Target: hemerythrin domain-containing protein from unclassified Conexibacter (possibly one domain of it).

Target sequence: MKRSAALAPLSRDHHHALVVASALTRAGEGTCRSSATLFADFIAEHEARHFAVEEALLFPMLPPGDRAESLRARVRADHEYLREQADALRHGRLEPTVELTASLGTRLRAHVQLEERELFPYIEQSLDAASLDRLGRQLEAGTSPA

Starting binder sequence: QEEEEEEDYDDEDFIRRIDKLIYRLLKRMAKRERKDKGKGNDTDDFFVAFFRAILTVDSPDEMMDFIKKFARELAKQ

Predicted starting complex, target first:
């Protein structure tokens, strides 16, 4: 599958998320606390660079209709869930267990796949070339590593 | 003009390859932890530091190479 140059920076961020998801799902009793820490720190950093950018720049680009509303709702629900779990871990409201880290890793992986398989193709299909190019320039500015 | 940098993107292939490498790496980390101390805190610090280093690499091929090289170094010890 070919990813547009406009959305490629977000897809590159997704490689990092998939590494974290794998560390979570492959964690055992001796590593589940460490993988939970990695997750919580990653989500805190990923929020400003990825989640917020998607909500600010991608969501407005979807055409009106039920499919767009469904995608926004599902993506936002994932962002809110992941954000809430990371916050709970950081503040001691959740204890890391192998079951928890497997669940978080599965959810994070599924979230990446929702964006790569449904959200991004729908955006690429919905925008003309000039609009996609403008979006790409905005995303490059918003997703550059500091 | 850089539109030719559209590349094949295959999240299934990436997931399959990275999971295999991470599974292998974590097995070797667990083996080394048993040798060193057996204290959870030391393993925790090393685990997080290593994965944070991987997350500074943007290229998926470079990530996988980094993981492979580190796993080989752990196997030599």
């Amino acid at each position: 599958m070919k990813r547009s140059a406009a959305l490629a920076p977000l897809s590159r961020d997704h490689h990092h998320a998939l590494v974290v998801a794998s560390a979570l799902t492959r964690a055992g009793e001796g590593t589940c606390r460490s993988s939970a820490t990695l997750f919580a720190d990653f989500i805190a950093e990923h929020e400003a660079r990825h989640f917020a950018v998607e909500e600010a720049l991608l969501f407005p680009m979807l055409p009106p209709g039920d499919r767009a509303e469904s995608l926004r709702a599902r993506v936002r629900a994932d962002h809110e869930y992941l954000r809430e779990q990371a916050d709970a871990l950081r503040h001691g409201r959740l204890e890391p267990t192998v079951e928890l880290t497997a669940s978080l890793g599965t959810r994070l992986r599924a979230h990446v796949q929702l964006e790569e398989r449904e959200l991004f193709p729908y955006i690429e299909q919905s925008l003309d070339a000039a609009s996609l190019d403008r979006l790409g320039r905005q995303l490059e500015a918003g997703t550059s590593p500091a | 003009q850089e539109e030719e940098e559209e590349e094949d993107y295959d999240d299934e292939d990436f997931i399959r390859r990275i999971d295999k490498l991470i599974y292998r790496l974590l097995k070797r980390m667990a083996k080394r932890e048993r040798k060193d101390k057996g204290k959870g805190n030391d393993t925790d610090d090393f685990f997080v530091a290593f994965f944070r280093a991987i997350l500074t690499v943007d290229s998926p091929d470079e990530m996988m190479d980094f993981i492979k090289k580190f796993a080989r170094e752990l196997a030599k010890q």

All structures and binding effects described here are computed, and however reasonable they look, none has been measured.

## Variant 1

Q: What does I18V/I22L/L26H, along the binder's first helix, do to the starting design?

A: It ranks far lower. Binder positions 18 and 22 both lose their hold on target Val19, and position 22 also leaves target Arg26. The new histidine stays against that arginine and reaches target Thr31. Poorer hydrophobic cover of the valine is a likely cost, though no mutation is tested alone.

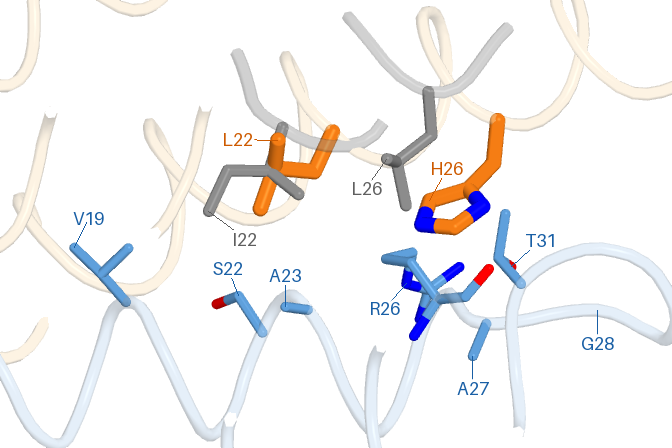
I22L and L26H near target Val19, Ser22, Arg26 and Thr31, with old side chains gray, new ones orange and target residues blue. Only one of the repeated predictions is pictured each time, with dashes for its possible hydrogen bonds; a bond that most other predictions lack is treated as absent in the text.

## Variant 2

Q: How does P60L, in the third helix, fare against the starting design?

A: It is predicted to weaken binding greatly. Binder Pro60 rests against target His15, which leucine only grazes. Binder Tyr9 also loses target Ser11 and His15, and binder Asp8 its salt bridge to target Lys2. Proline's compact, rigid ring may help seat this whole region.

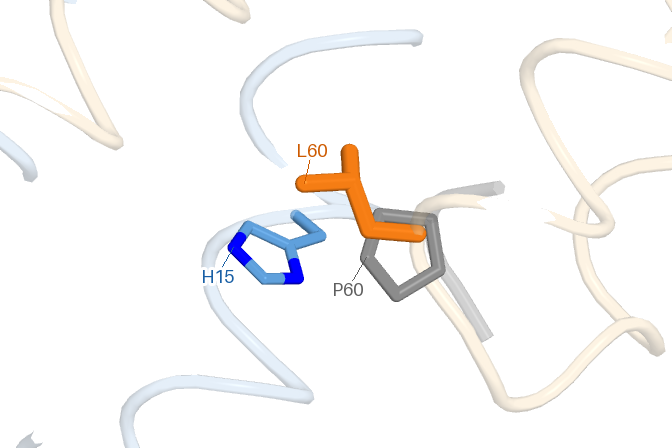
P60L beside target His15.

## Variant 3

Q: What follows from I22L/T43Q/F47Y, spanning the first two helices and the loop between them?

A: The variant ranks lower than the start. Binder Leu22 again misses target Val19 and Arg26, and Gln43 gives up threonine's faint contacts. Binder Tyr47 keeps target Thr31, Ser34 and Ser35 but loses Ala23. Either helix mutation could be loosening the hydrophobic fit.

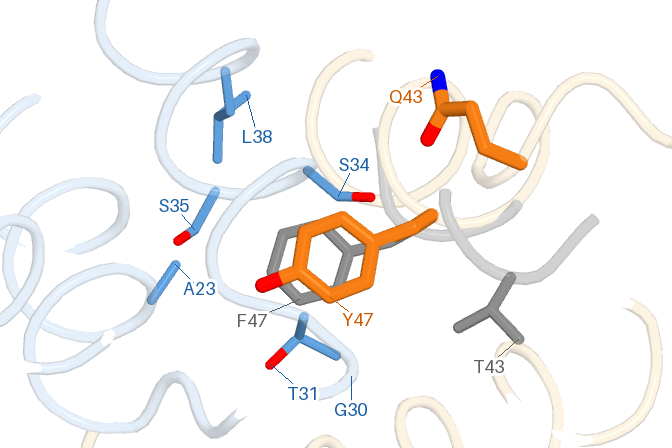
F47Y and T43Q near target Ala23, Thr31, Ser34 and Ser35.

## Variant 4

Q: What happens with D19S in the first helix?

A: Predicted binding is much weaker than at the start. Serine preserves binder Asp19's hydrogen bond to target Ser22 but cannot form its salt bridge to target Arg109. The bridge from binder Asp8 to target Lys2 also goes. Beside the target's arginines, negative charge appears to matter beyond hydrogen bonding.

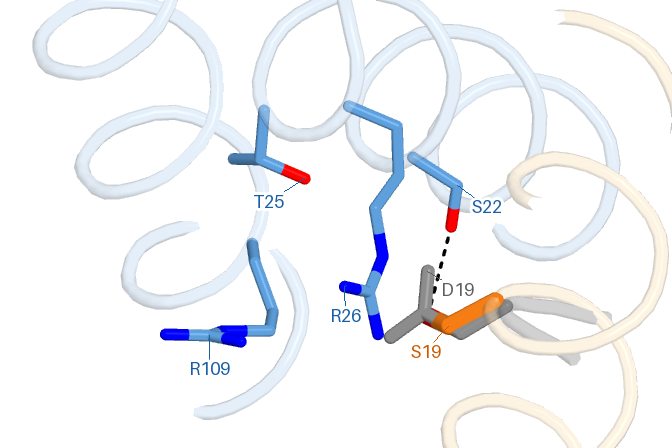
D19S near target Ser22, Arg26 and Arg109.

## Variant 5

Q: Where does D8Y/D11S/T43I, in the binder's strand, first helix and following loop, rank?

A: It ranks lower than the start. Replacing the binder's aspartates removes salt bridges to target Lys2 and Arg117. Binder Ser11 lies against target Glu116 instead, while Tyr8 and Ile43 find no lasting partner. Lost charge pairing is a plausible cause.

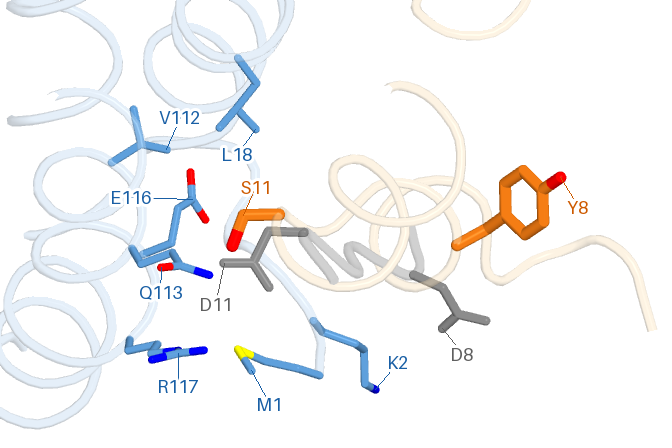
D11S and D8Y near target Lys2, Glu116 and Arg117.

## Variant 6

Q: What is the effect of F14L/D44S, in the first helix and the loop after it?

A: This pair ranks far lower than the start. Binder Phe14 covers target His15, Leu18 and Val19, and the smaller leucine holds none of them. Binder Ser44 still hydrogen-bonds to target Ser34 but fits less closely. The binder's strand also loses contacts at target Met1, Lys2 and Ser11. Both substitutions may contribute.

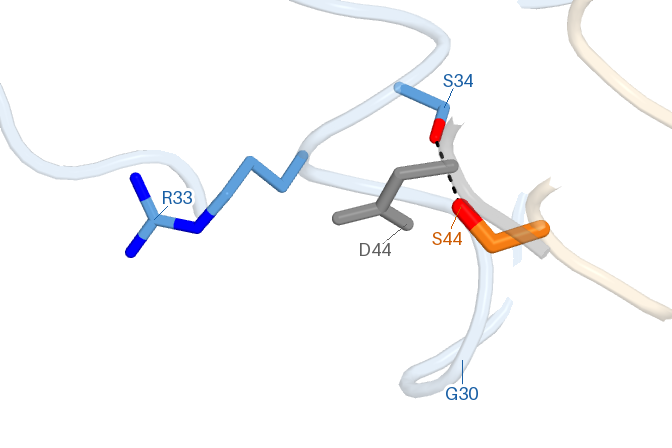
D44S near target Gly30, Arg33 and Ser34.

## Variant 7

Q: How does D19Y, an aromatic ring in the first helix, compare with the start?

A: A large weakening of binding is predicted. Binder Tyr19 lies against target Ala21, Ser22 and Thr25, but loses the hydrogen bond to Ser22 and the salt bridge to Arg109. As with serine, the missing charge probably matters, and added surface does not compensate.

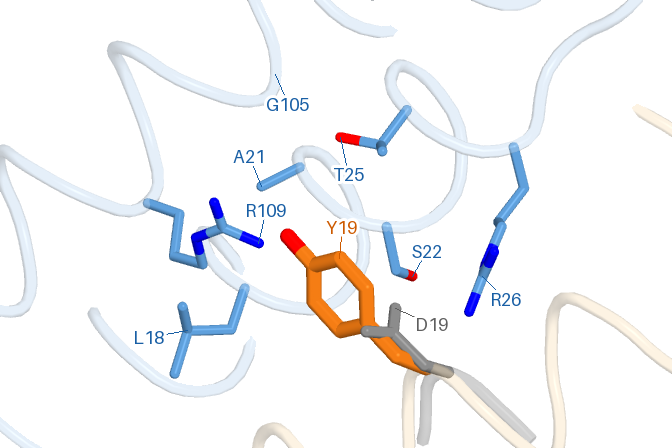
D19Y near target Ala21, Ser22, Thr25 and Arg109.

## Variant 8

Q: What does L55P do in the second helix?

A: It ranks far lower than the start. Binder Leu55 nestles against target His16, Val19 and Val20, with a backbone hydrogen bond to the histidine. Proline keeps none of this, although binder Phe50 and Ile54 move onto the valine at 19 and the histidine, respectively. Proline probably both distorts the helix and leaves a hydrophobic site poorly filled.

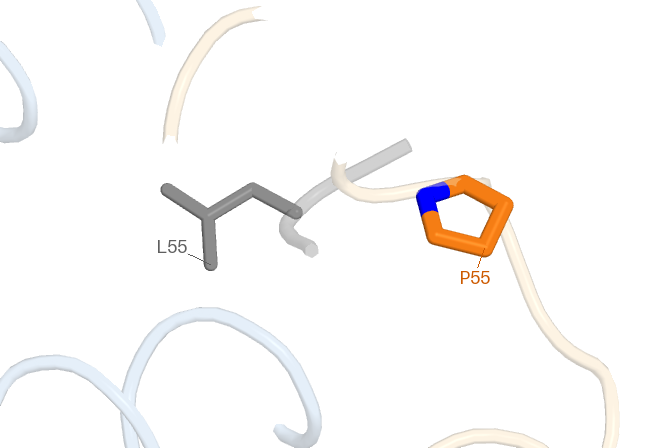
L55P, with the old binder superimposed on the new pose and no target residue near enough to draw.

## Variant 9

Q: How does Y9K/D11N/Y23Q, in the strand and first helix, turn out?

A: It is predicted to weaken binding sharply relative to the start. Binder Tyr9 pairs its backbone with target Met1 and touches target Ser11, His15 and Glu116, all of which lysine loses. Binder Asn11 forfeits the salt bridge to target Arg117, while Gln23 stays against target Arg26. Shifting charge toward positive may suit this basic surface poorly.

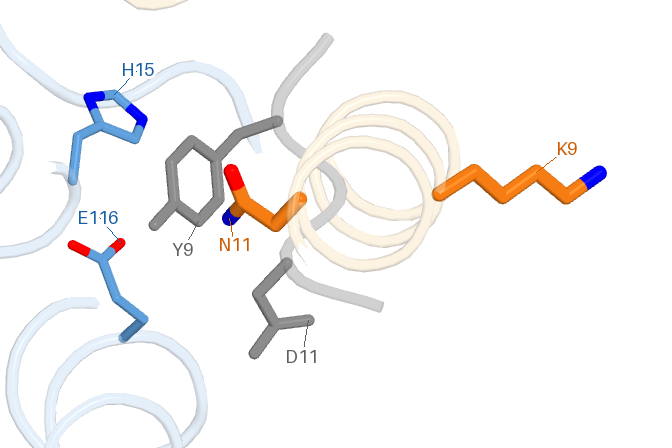
Y9K and D11N near target His15 and Glu116, with the old binder superimposed on the new pose.

## Variant 10

Q: What comes of Y9R/I22G, also in the strand and first helix?

A: The variant ranks far lower than the start. Its placement on the target is too uncertain for contacts to be read. Glycine removes the binder side chain that met target Val19, Ser22 and Arg26 and may destabilize the helix, while arginine adds positive charge near a basic region. Both explanations are conjecture.

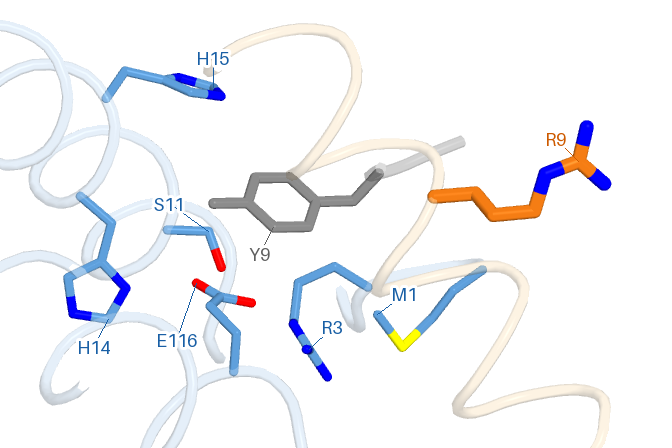
Y9R near target Met1, Ser11, His15 and Glu116, with the variant superimposed on the earlier design's pose.

## Variant 11

Q: Where does Y9H/I22M/L55H, across the strand and first two helices, stand?

A: It ranks lower than the start. Binder His9 has no persistent contact, and Met22 trades target Val19 for Ala23. Binder His55 only brushes target His16 and leaves target Val19 and Val20. A polar ring may be a poor partner for those valines, although its effect is not isolated.

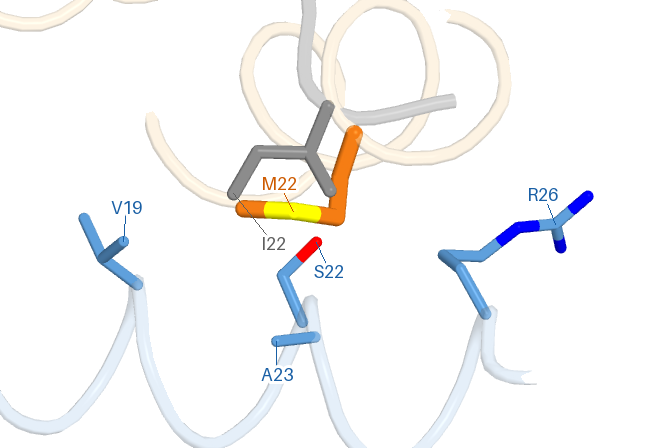
I22M near target Val19, Ser22, Ala23 and Arg26.

## Variant 12

Q: What does L55F/V57M, in the second helix and the next loop, do?

A: It is predicted to strengthen binding and replaces the start as the best design so far. Binder Phe55 gives up target Val19 and the backbone hydrogen bond to target His16, but stays against His16 and Val20 and extends to Leu38 and Phe42. Binder Met57 retains its own backbone bond to that histidine, and binder Asp58 gains target Arg12. A larger nonpolar ring plausibly fills the site better, though methionine may share the credit.

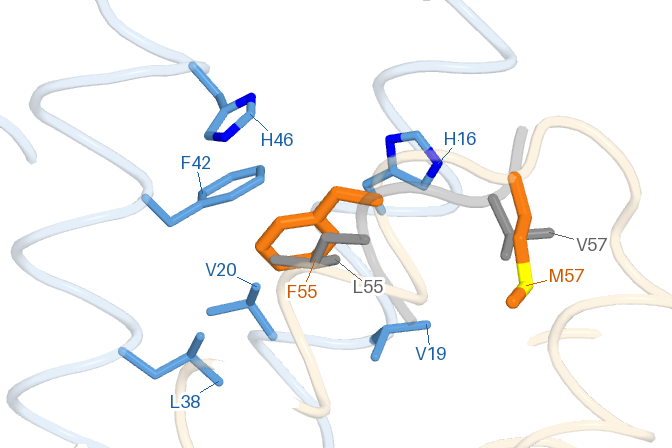
L55F and V57M near target His16, Val20, Leu38 and Phe42.

## Variant 13

Q: On top of L55F/V57M, how does Y23A/V48Q/I54L in the first two helices fare?

A: It ranks higher, and all three mutations are carried forward. In this background binder Val48 only skims target Thr37 and Asp41, whereas glutamine hydrogen-bonds to the backbone of target Ser34 and lies along Thr37 and Leu38. Binder Ala23 still meets target Arg26. Binder Leu54 loosens on target Val19, while Phe55 picks up that valine and loses target Leu38. Glutamine's reach and polar tip may explain the gain.

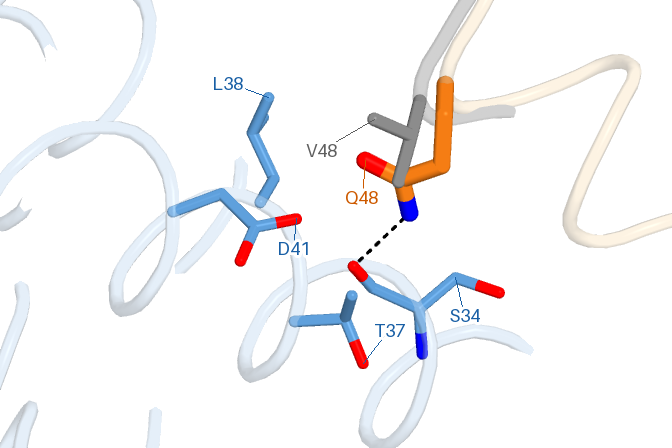
V48Q near target Ser34, Thr37, Leu38 and Asp41.

## Variant 14

Q: What happens when E6Y/D8E/M63F alters the strand and third helix of the best design so far?

A: Predicted binding weakens. Binder Tyr6 shifts from target Lys2 to Arg3 and Ser4, and Glu8 loses the salt bridge to Lys2 despite keeping its charge. Binder Phe63 contacts target His15 in place of His16, and binder Phe14 loses target Val19. The length of the acidic side chain may matter, but the changes cannot be separated.

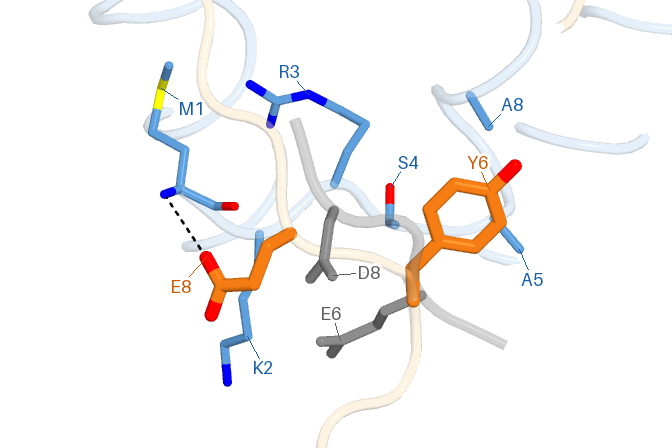
E6Y and D8E near target Met1, Lys2, Arg3 and Ser4.

## Variant 15

Q: How does E33L, late in the first helix, compare with the best design so far?

A: It ranks higher and is kept. Binder Glu33 only grazes target Gly30, and leucine adds similarly faint contacts with target Thr31 and Ser34. These hardly explain the gain, though an uncharged, helix-favoring residue may suit this edge.

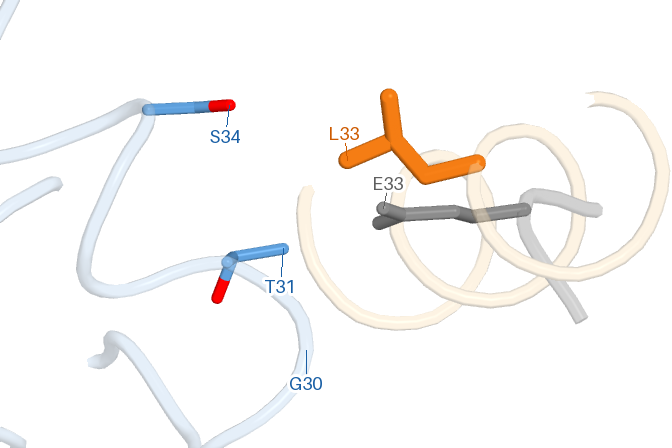
E33L near target Gly30, Thr31 and Ser34.

## Variant 16

Q: With E33L in place, what does the loop mutation D44N do?

A: It is predicted to weaken binding. Binder Asn44 keeps the hydrogen bond to target Ser34 but loses aspartate's close fit, as serine did earlier. That bond alone seems insufficient, and the carboxylate may help position the loop.

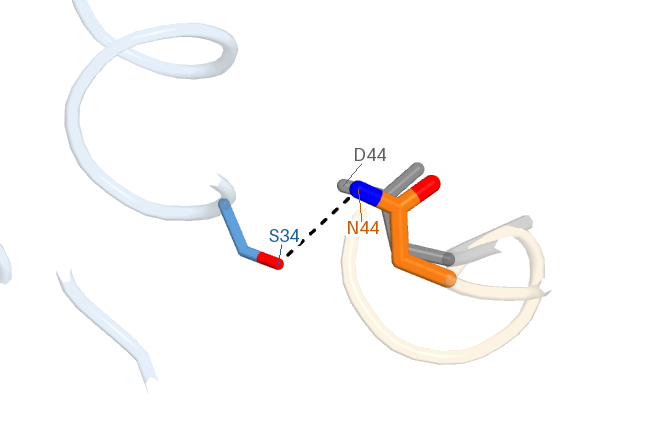
D44N beside target Ser34.

## Variant 17

Q: What does Y9G/R52K, in the strand and second helix, do to the best design so far?

A: It ranks about the same and is not carried forward. Binder position 52 has no stable contact here with either side chain. Gly9 loses all of tyrosine's contacts, while binder Glu7 switches its backbone pairing from target Arg3 to Met1. The strand apparently can resettle, so the earlier losses involving binder Tyr9 need not stem from removing its ring.

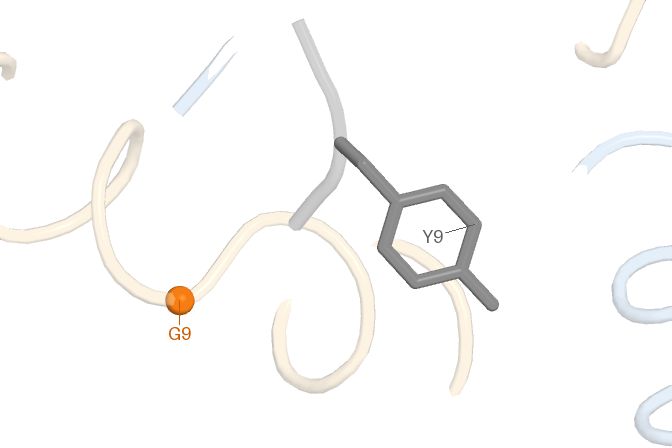
Y9G, with the old binder superimposed on the new pose and no target residue near enough to draw.

## What this target wants

The best design overall is variant 15, carrying Y23A/E33L/V48Q/I54L/L55F/V57M. It ranks far higher than the start, and its interface is predicted with confidence.

Its sequence: QEEEEEEDYDDEDFIRRIDKLIARLLKRMAKRLRKDKGKGNDTDDFFQAFFRALFTMDSPDEMMDFIKKFARELAKQ

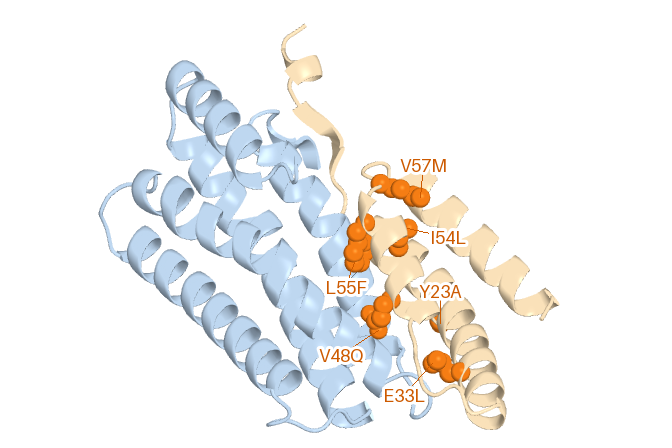
The whole final complex, with the target pale blue, the binder pale orange and side chains that differ from the start as orange spheres.

The predictions favor a hydrophobic center over target His15, His16, Val19, Val20, Leu38 and Phe42. Binder Phe14, Ile18, Phe51, Leu54 and Phe55 converge on target Val19, flanked by binder Ile22 and Phe47. Position 55 does best with a large nonpolar ring, in a design that also has Met57, and position 60 prefers proline to leucine.

Around this center, they favor acidic binder residues facing the target's basic ones: Asp8 with target Lys2, Asp11 and Glu12 with target Arg117, and Asp19 with target Arg109 at the start or Arg26 in the best design. Near target Ser34, the preferred binder residues are Asp44, Gln48 and Leu33. Binder positions 23, 52 and, in the later background, 9 appear more tolerant.

The predictions argue against neutralizing binder Asp19 or Asp44, replacing Pro60 with leucine, or putting proline at 55. Histidine at 55, a smaller residue at 14 and replacements for Ile22 also look unfavorable, though these appear only in combination with other mutations.